The target is an acyl-CoA synthetase from Acetobacter, shown here as a sequence that may be only one of its domains.

Target sequence: MPHLFRTLGLFCATITATPALAQDTPPATSAQMYTGSMAGGQGTLKLVQTGDETFAEVSVVGDTCAGSAEGAAARHGTTWVVTTDPEYNGQSCRITFRMGAHGVIGSEEQNCAPYHNGACAFTHAQLARTAQ
Starting binder, a minibinder of 84 residues: MKLKKKLNKKQREIYKEFEEAMNEVLDKFEKMENVPFAVWFFRQNSKQLIEQLREYLNLSDEDVEEVERKYKRKYRKILIRKVP

Backbone model:
Amino acid sequence: MPHLFRTLGLFCATITATPALAQDTPPATSAQMYTGSMAGGQGTLKLVQTGDETFAEVSVVGDTCAGSAEGAAARHGTTWVVTTDPEYNGQSCRITFRMGAHGVIGSEEQNCAPYHNGACAFTHAQLARTAQ
Amino acid sequence: MKLKKKLNKKQREIYKEFEEAMNEVLDKFEKMENVPFAVWFFRQNSKQLIEQLREYLNLSDEDVEEVERKYKRKYRKILIRKVP
Repeated sequence: MPHLFRTLGLFCATITATPALAQDTPPATSAQMYTGSMAGGQGTLKLVQTGDETFAEVSVVGDTCAGSAEGAAARHGTTWVVTTDPEYNGQSCRITFRMGAHGVIGSEEQNCAPYHNGACAFTHAQLARTAQ
Repeated sequence: MKLKKKLNKKQREIYKEFEEAMNEVLDKFEKMENVPFAVWFFRQNSKQLIEQLREYLNLSDEDVEEVERKYKRKYRKILIRKVP
């Protein structure tokens, strides 16, 4: 059977290298990691910025519990808000990180129960910026 | 995926070919040395490929958004894993 999309995908990948406008270079991309504590365990926030978009992964690992969520991140003044896709009952998990001079000084969550278990949650984050 | 439940057998084969092509490209791009460039390139072209799927399967706007979200989740995870 012919693989129409496979053939078209290869052609698009090779042909689209021709139109070189102001966007022919990839956007600047960087990551920042914050590590420390969250409710129930050790917490991590990773932000990846690429052009004007930011993505995040949030995790917590305790002795008998864990949690993980990822999604879009938006900066609002001194906060980063991480929002997952609406996977559970059409609702998004939303995590708000309050930023201080040296890292994360607090956090709150909404609708995030499906993303963690036991005593773990993405709240009460105290995370230091790491040099990675 | 809700979309697959709506498709007849012929349409599911077309969708499967699309999925295989997109996943193969993403797998290859994740292995490239410059992953941010590969993901940027995928982002520029995925809209056109999804439009071709829409035309072949006569998809609604909601169905197209579902497909777009699926692949956005995939390349977002690649960036999170691969950018140090």

The structures were predicted and the binding outcomes come from scoring their interfaces, so everything below is computed and nothing was measured. Each variant was made from the best design so far, called the baseline.

The first variant carried a single swap, E24->Q, on the binder's helix 2. In the starting design E24 had no steady contact with the target. Predicted binding was unchanged, and the starting design stayed the baseline. Q24 made no steady contact either. The swap removed a negative charge, which probably matters little at a position that doesn't engage the target.

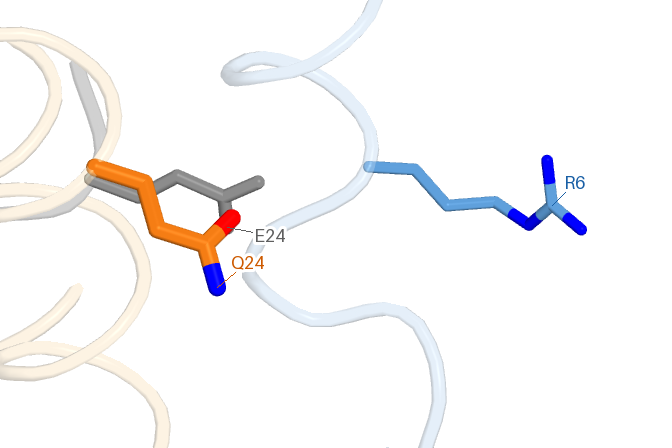
Close-up of E24->Q, with the old side chain in gray, the new one in orange and the target's R6 in blue. These views use one predicted model apiece and draw its polar contacts as dashes; only those that persist from model to model count as bonds in the text.

Next came E20->K, also on helix 2, where E20 had no steady target contact. Reversing the charge left predicted binding unchanged, so the baseline stood. K20 found no steady partner. Elsewhere the binder's L49 picked up a contact with the target's F11, with no visible benefit. The likely reading is that position 20 lies too far from the target for its charge to count.

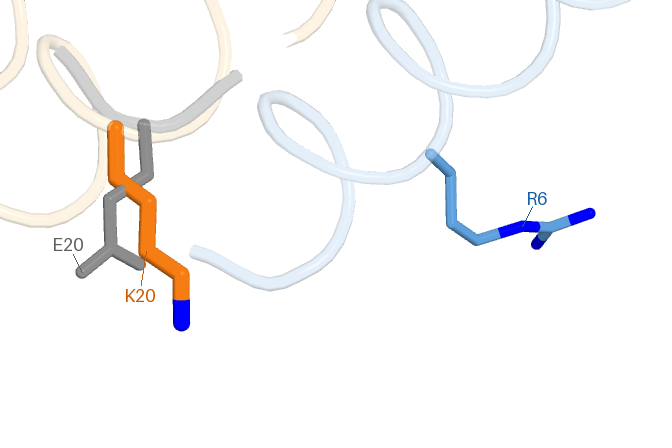
Close-up of E20->K, with the target's R6 drawn.

R43->K was tried on helix 3. R43 formed a salt bridge with the target's E53, a strand residue. The variant was a better predicted binder and became the new baseline. K43 kept the salt bridge, as expected of another positively charged side chain, while the whole pose shifted. The binder's V35 now touched T29, P36 moved from T29 to P26, and V39 reached P27; F37 lost P26 and W40 lost P27. The gain may lie in that resettling, but the contacts don't settle the matter.

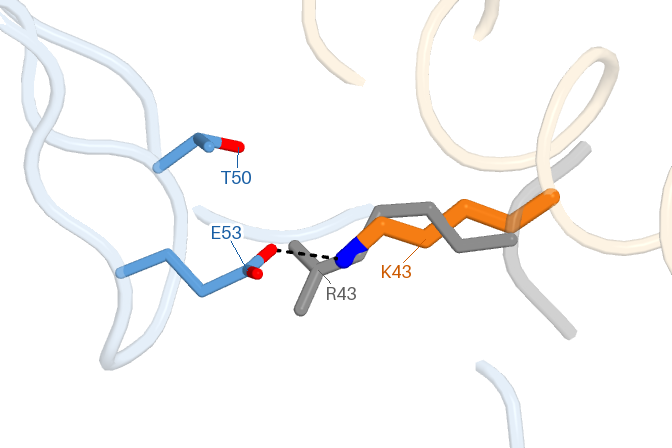
Close-up of R43->K, with the target's T50 and E53 drawn.

Four swaps were then combined: I14->V/Q48->I/L53->I/R76->E. On helix 2, I14 packed against the target's L4 and F5. On helix 3, Q48 hydrogen-bonded through its side chain to the backbone of R6 and touched T7, while L53 rested on F5. On helix 4, R76 lay against F55, E70 and G71 and formed salt bridges with E70 and D85. Predicted binding was greatly reduced, and the R43->K design remained the baseline. The binder could no longer be placed with confidence, so there are no new contacts to read. An acid at 76 would face two target acids, a plausible source of repulsion, but the four swaps can't be separated.

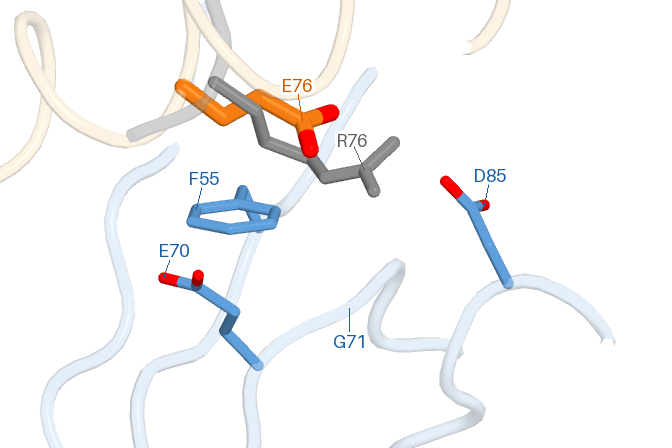
Close-up of R76->E, with the target's F55, E70, G71 and D85 drawn.

N45->Q lengthened a helix 3 side chain by one carbon. N45 packed against the target's T7 and L8, and its side chain hydrogen-bonded to the backbone of L8. Predicted binding was unchanged and the baseline was kept. Q45 reproduced all of these contacts, probably because it carries the same amide group on a slightly longer arm.

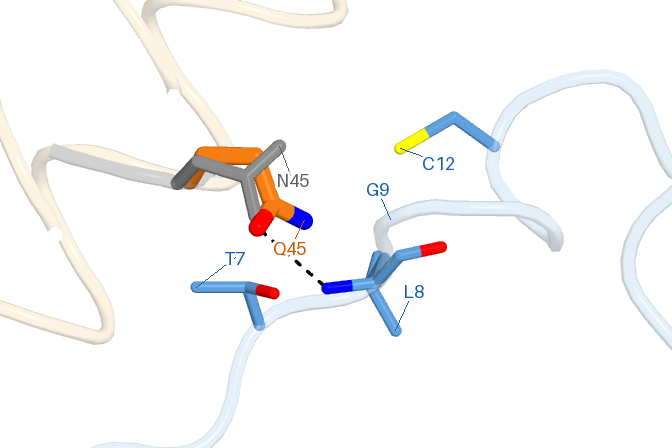
Close-up of N45->Q, with the target's T7, L8, G9 and C12 drawn.

The following variant joined E17->G/R73->Q/I80->L/V83->L. E17, on helix 2, packed against L4 and F5. R73, on helix 4, lay against D85 and formed salt bridges with D85 and E87. Near the end of helix 4, I80 packed on E57, and in the loop beyond it V83 covered T29, S30, A31 and V48; the backbones of both hydrogen-bonded to K46. The result was a much poorer predicted binder, and the baseline didn't move. L80 gained V48 and A56, and both backbone hydrogen bonds survived, but L83 lost T29 and S30, Q73 kept only D85, and G17 had just a slight contact with F11. The pose also shifted, costing I14 its contact with L4 and N45 its contact with T7 and its hydrogen bond to L8. Losing the arginine's charge beside two acids may have hurt, though no single swap can be blamed.

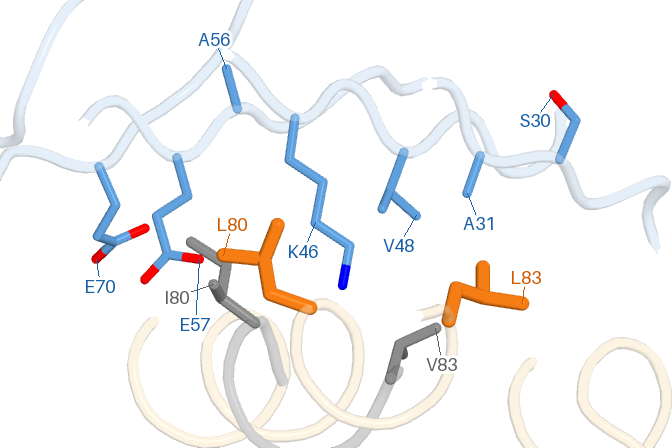
Close-up of I80->L and V83->L, with the target's S30, A31, K46, V48, A56, E57 and E70 drawn.

W40->L replaced a large aromatic on helix 3 with a smaller aliphatic side chain. W40 packed against the target's A13, D24, T25 and P26, and its side chain hydrogen-bonded to the backbone of D24. The variant was a better predicted binder and became the new baseline. L40 touched only D24 and P26, so the improvement came with fewer contacts, not more. Perhaps the smaller side chain fits this loop with less strain, but the contacts alone don't show it.

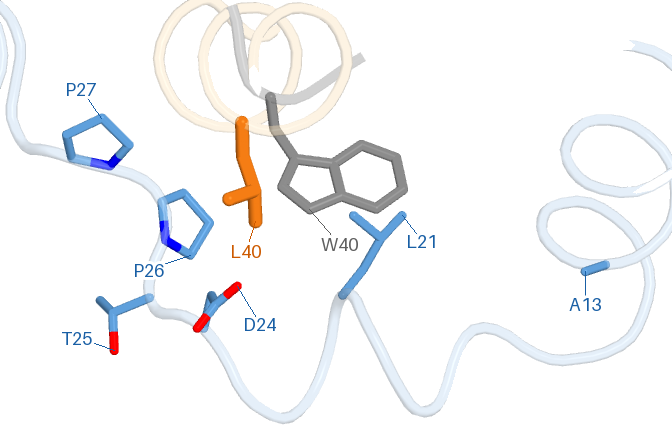
Close-up of W40->L, with the target's A13, L21, D24, T25, P26 and P27 drawn.

Another set of four followed: L53->R/Y56->F/R73->L/I80->V. L53 packed on the target's F5. Y56, also on helix 3, lay against L4 and F5, with its hydroxyl group hydrogen-bonded to the backbone of L4. R73 held its salt bridges to D85 and E87, and I80 touched E57 while its backbone bonded to K46. Predicted binding was greatly reduced, with no trustworthy placement of the binder, and the W40->L design stayed the baseline. The set put a charge where a greasy side chain had met F5 and removed another that had faced two acids. Either could have contributed, and the variant can't say which did.

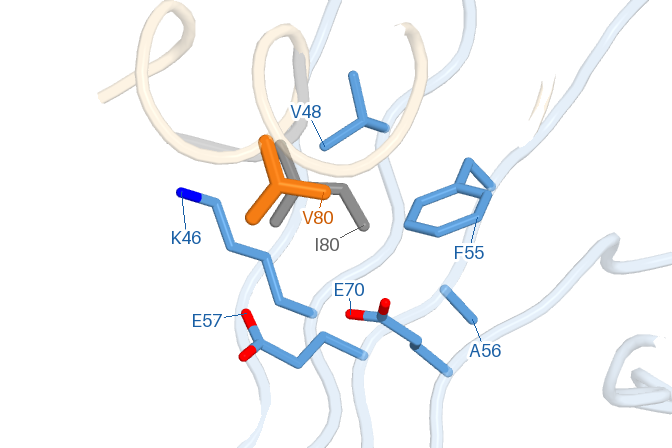
Close-up of I80->V, with the target's K46, V48, F55, A56, E57 and E70 drawn.

E24->Y/P36->I/R73->L/L79->F came next. E24 was still without a steady contact. P36, on helix 3, packed on the target's P26; R73 made its salt bridges to D85 and E87; and L79, on helix 4, sat against V48, T50 and F55. This was a much poorer predicted binder, its pose too uncertain to interpret, and the baseline held. R73->L again took a positive charge away from acidic residues, which may be part of the cause, but the other three swaps remain equally open suspects.

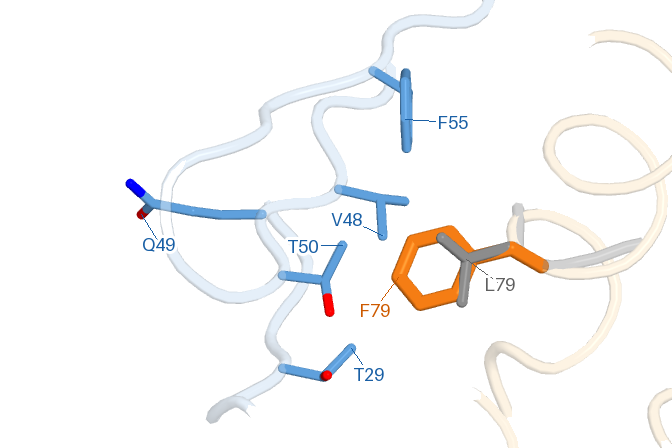
Close-up of L79->F, the variant laid onto the earlier design's pose, with the target's T29, V48, Q49, T50 and F55 drawn.

The next combination was V35->L/Q48->Y/L49->T/R76->H. On helix 3, V35 packed on the target's T29, Q48 had only a slight contact with R6, and L49 lay against F5 and T7. On helix 4, R76 packed on F55 and G71 and formed a salt bridge with D85. Predicted binding was greatly reduced, and the baseline was retained. Once more the binder had no reliable position. Histidine is mostly uncharged at neutral pH, so a weakened attraction to D85 is one possible reason among four swaps.

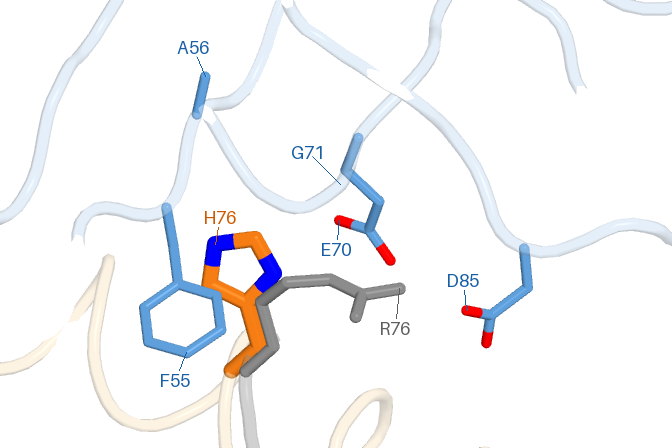
Close-up of R76->H, with the target's F55, A56, E70, G71 and D85 drawn.

Q48->V tested position 48 alone. In the baseline, Q48 made only that slight contact with the target's R6. Predicted binding was unchanged, so the baseline stayed. V48 packed on the target's L8 instead, a natural partner for a greasy side chain, but one contact of this kind apparently adds little here.

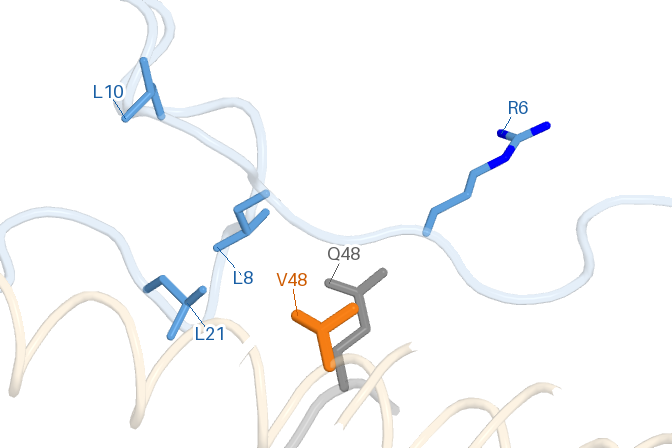
Close-up of Q48->V, with the target's R6, L8, L10 and L21 drawn.

L49->T/Q52->N/L53->Y/Y75->W changed three positions on helix 3 and one on helix 4. L49 packed on F5 and T7, Q52 on F5 with a side-chain hydrogen bond to the backbone of R6, L53 on F5, and Y75 on F55. Predicted binding was unchanged, and the baseline was kept. That is surprising, since T49, N52 and Y53 all lost steady contact with the target, and I14 and E17 on helix 2 lost contacts as well. W75 still packed on F55, as another large aromatic might, and I80 gained V48. The contacts don't explain why so much could go without a predicted cost.

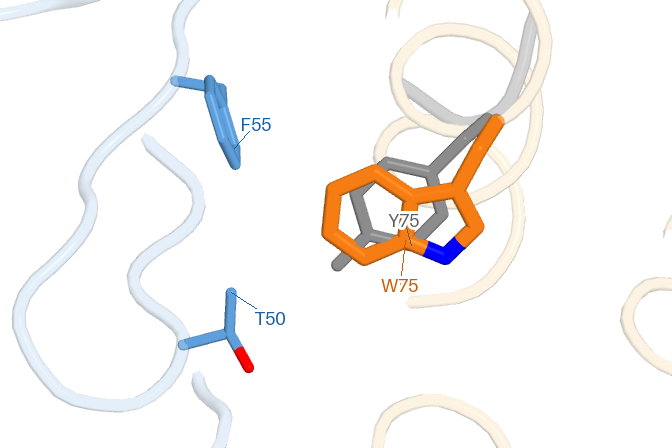
Close-up of Y75->W, with the target's T50 and F55 drawn.

A21->H/F41->Y/I80->F/R81->E was the next set. On helix 2, A21 only grazed the target's F5. F41, on helix 3, and R81, on helix 4, had no steady contact. I80 packed on E57, with its backbone bonded to K46. The variant was a better predicted binder and became the new baseline. F80 kept the backbone bond and E57 while adding V48, F55 and A56. H21 now packed on F5, Y41 lightly met G9 and L10, and E81 touched nothing steadily. E17 gained a side-chain hydrogen bond to the backbone of L4 and R69 a contact with D85, while R73 lost its packing on D85 and K77 its contact with E70. The larger greasy surface at 80 is a likely contributor, but the credit belongs to the set.

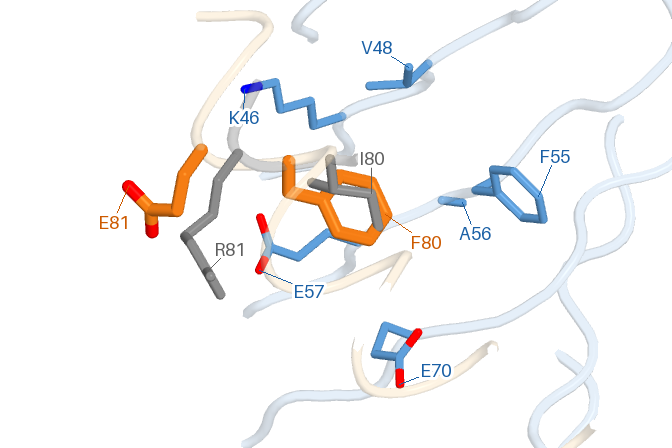
Close-up of I80->F and R81->E, with the target's K46, V48, F55, A56, E57 and E70 drawn.

F80->M then isolated position 80. F80 covered the target's V48, F55, A56 and E57, with its backbone bonded to K46. Predicted binding was reduced, and the baseline remained the design with F80. M80 kept every one of those contacts and added packing on K46, so the contact list doesn't account for the loss. A flexible, non-aromatic chain may simply be a weaker match for this patch, which includes the aromatic F55.

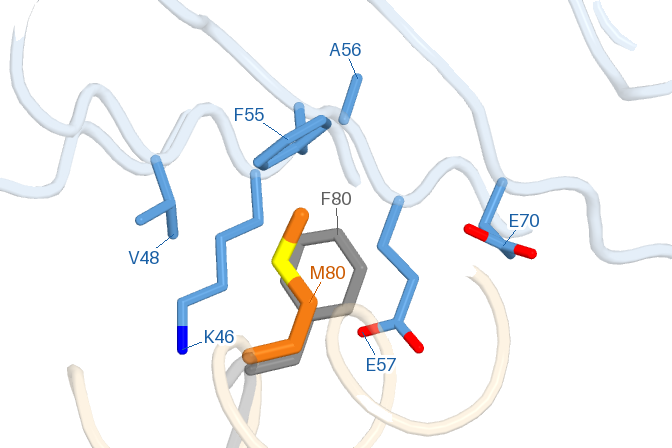
Close-up of F80->M, with the target's K46, V48, F55, A56, E57 and E70 drawn.

Q48->E returned to helix 3. In this baseline, Q48 packed on L8 and its side chain hydrogen-bonded to the backbone of R6. Predicted binding was unchanged, leaving the baseline in place. E48 made only slight contact with R6, so the hydrogen bond and the packing on L8 were both gone. Neither seems to carry much of the predicted binding.

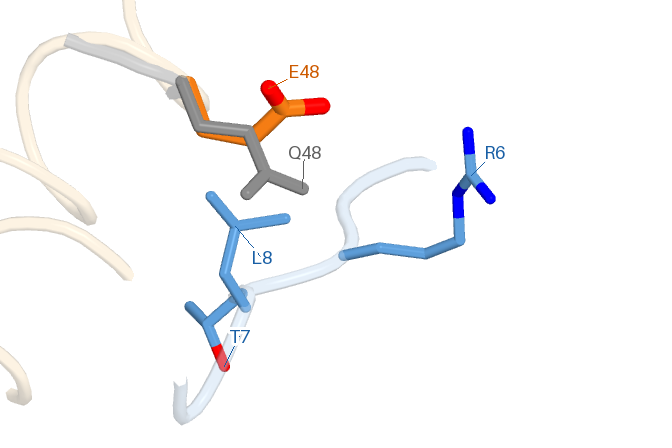
Close-up of Q48->E, with the target's R6, T7 and L8 drawn.

P36->W put a large aromatic ring in place of a compact proline on helix 3. P36 packed on the target's P26. Predicted binding was greatly reduced, and the baseline stood. W36 reached P27 and G51, but its neighbors paid: F37 lost P26, V39 lost P27 and L40 lost D24. The side chain is probably too bulky here and pushes the helix away from the loop.

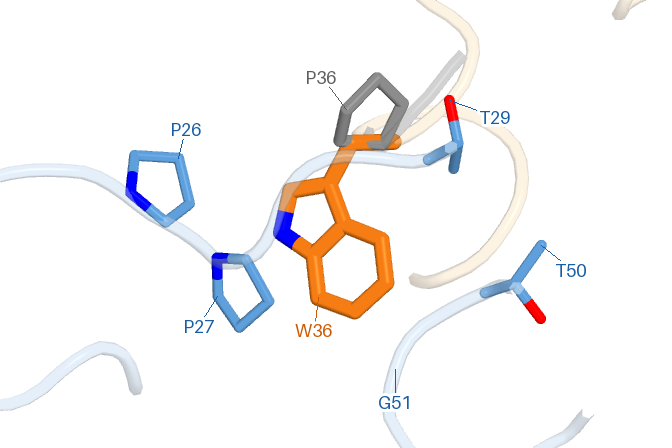
Close-up of P36->W, with the target's P26, P27, T29, T50 and G51 drawn.

R76->F was tested alone on helix 4. R76 packed on the target's F55 and formed salt bridges with E70 and D85. The variant was a much poorer predicted binder, and the baseline was unchanged. F76 still packed on F55 but had no charge to offer the two acids. F80 gained K46, whereas L40 lost T25, and Y75 and L79 both lost F55. The missing salt bridges are the likeliest reason.

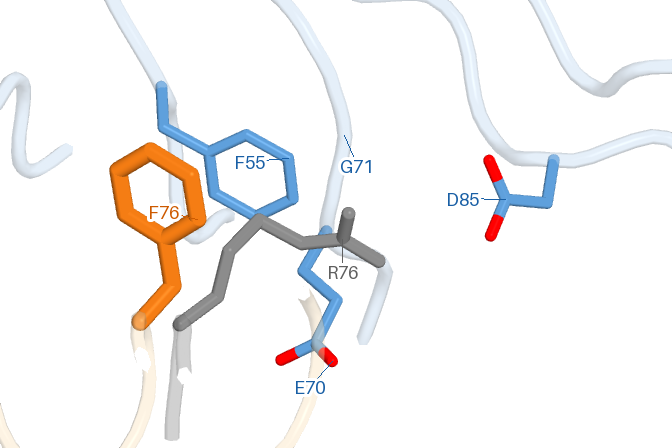
Close-up of R76->F, with the target's F55, E70, G71 and D85 drawn.

F18->Y/L40->E/Q48->I/Y75->H combined one swap on helix 2, two on helix 3 and one on helix 4. F18 packed on F5; L40 on D24, T25 and P26; Q48 on L8, with its side-chain bond to the backbone of R6; and Y75 on F55. Predicted binding was greatly reduced, the binder had no dependable pose, and the baseline was retained. An acid at 40 would sit near the target's D24, so repulsion is possible, though the swaps were not separated.

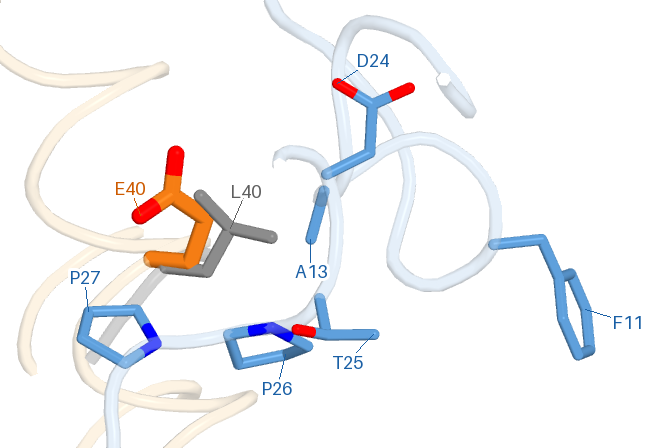
Close-up of L40->E, with the target's F11, A13, D24, T25, P26 and P27 drawn.

The overall best is therefore the design that joined R43->K and W40->L with A21->H/F41->Y/I80->F/R81->E. It is a far better predicted binder than the starting design.

Best design: MKLKKKLNKKQREIYKEFEEHMNEVLDKFEKMENVPFAVLYFKQNSKQLIEQLREYLNLSDEDVEEVERKYKRKYRKILFEKVP

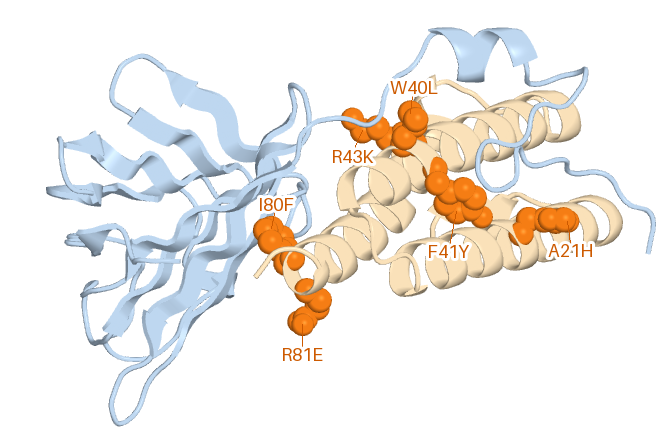
The whole final complex, with the target in pale blue, the binder in pale orange and the side chains that differ from the start as orange spheres.

What the predictions favor is a binder that matches greasy patches and acidic residues at the same time. The clearest charge lesson is at 76 on helix 4: arginine meets E70 and D85 while lying on F55, and phenylalanine, which kept only the F55 contact, was much worse on its own. Glutamate and histidine there also fell in losing sets. At 43, a positive charge suits E53, with lysine predicted better than arginine. R73, near D85 and E87, probably deserves keeping too, but it was only ever changed alongside other residues.

Position 80 favors a large aromatic over the strand patch of V48, F55 and A56. Phenylalanine arrived in a winning set and beat methionine directly; leucine and valine appeared only in losing sets. Around the loop from D24 to P27, fit matters more than size: leucine beat tryptophan at 40, and tryptophan in place of P36 was strongly unfavorable.

The target's F5 is surrounded by I14, E17, F18, H21, L49, Q52, L53 and Y56. This greasy cluster looks worth keeping, yet one set lost several of its contacts at no predicted cost, so no single member is proven essential. Positions 20, 24, 45 and 48 tolerated their single swaps and are reasonable places to adjust other properties, in modest steps.

The things to avoid are losing the positive charge at 76, placing acids opposite the target's acids, and forcing bulk in at 36. Counting contacts is a poor guide by itself: L40 was predicted better with fewer, and M80 worse with more.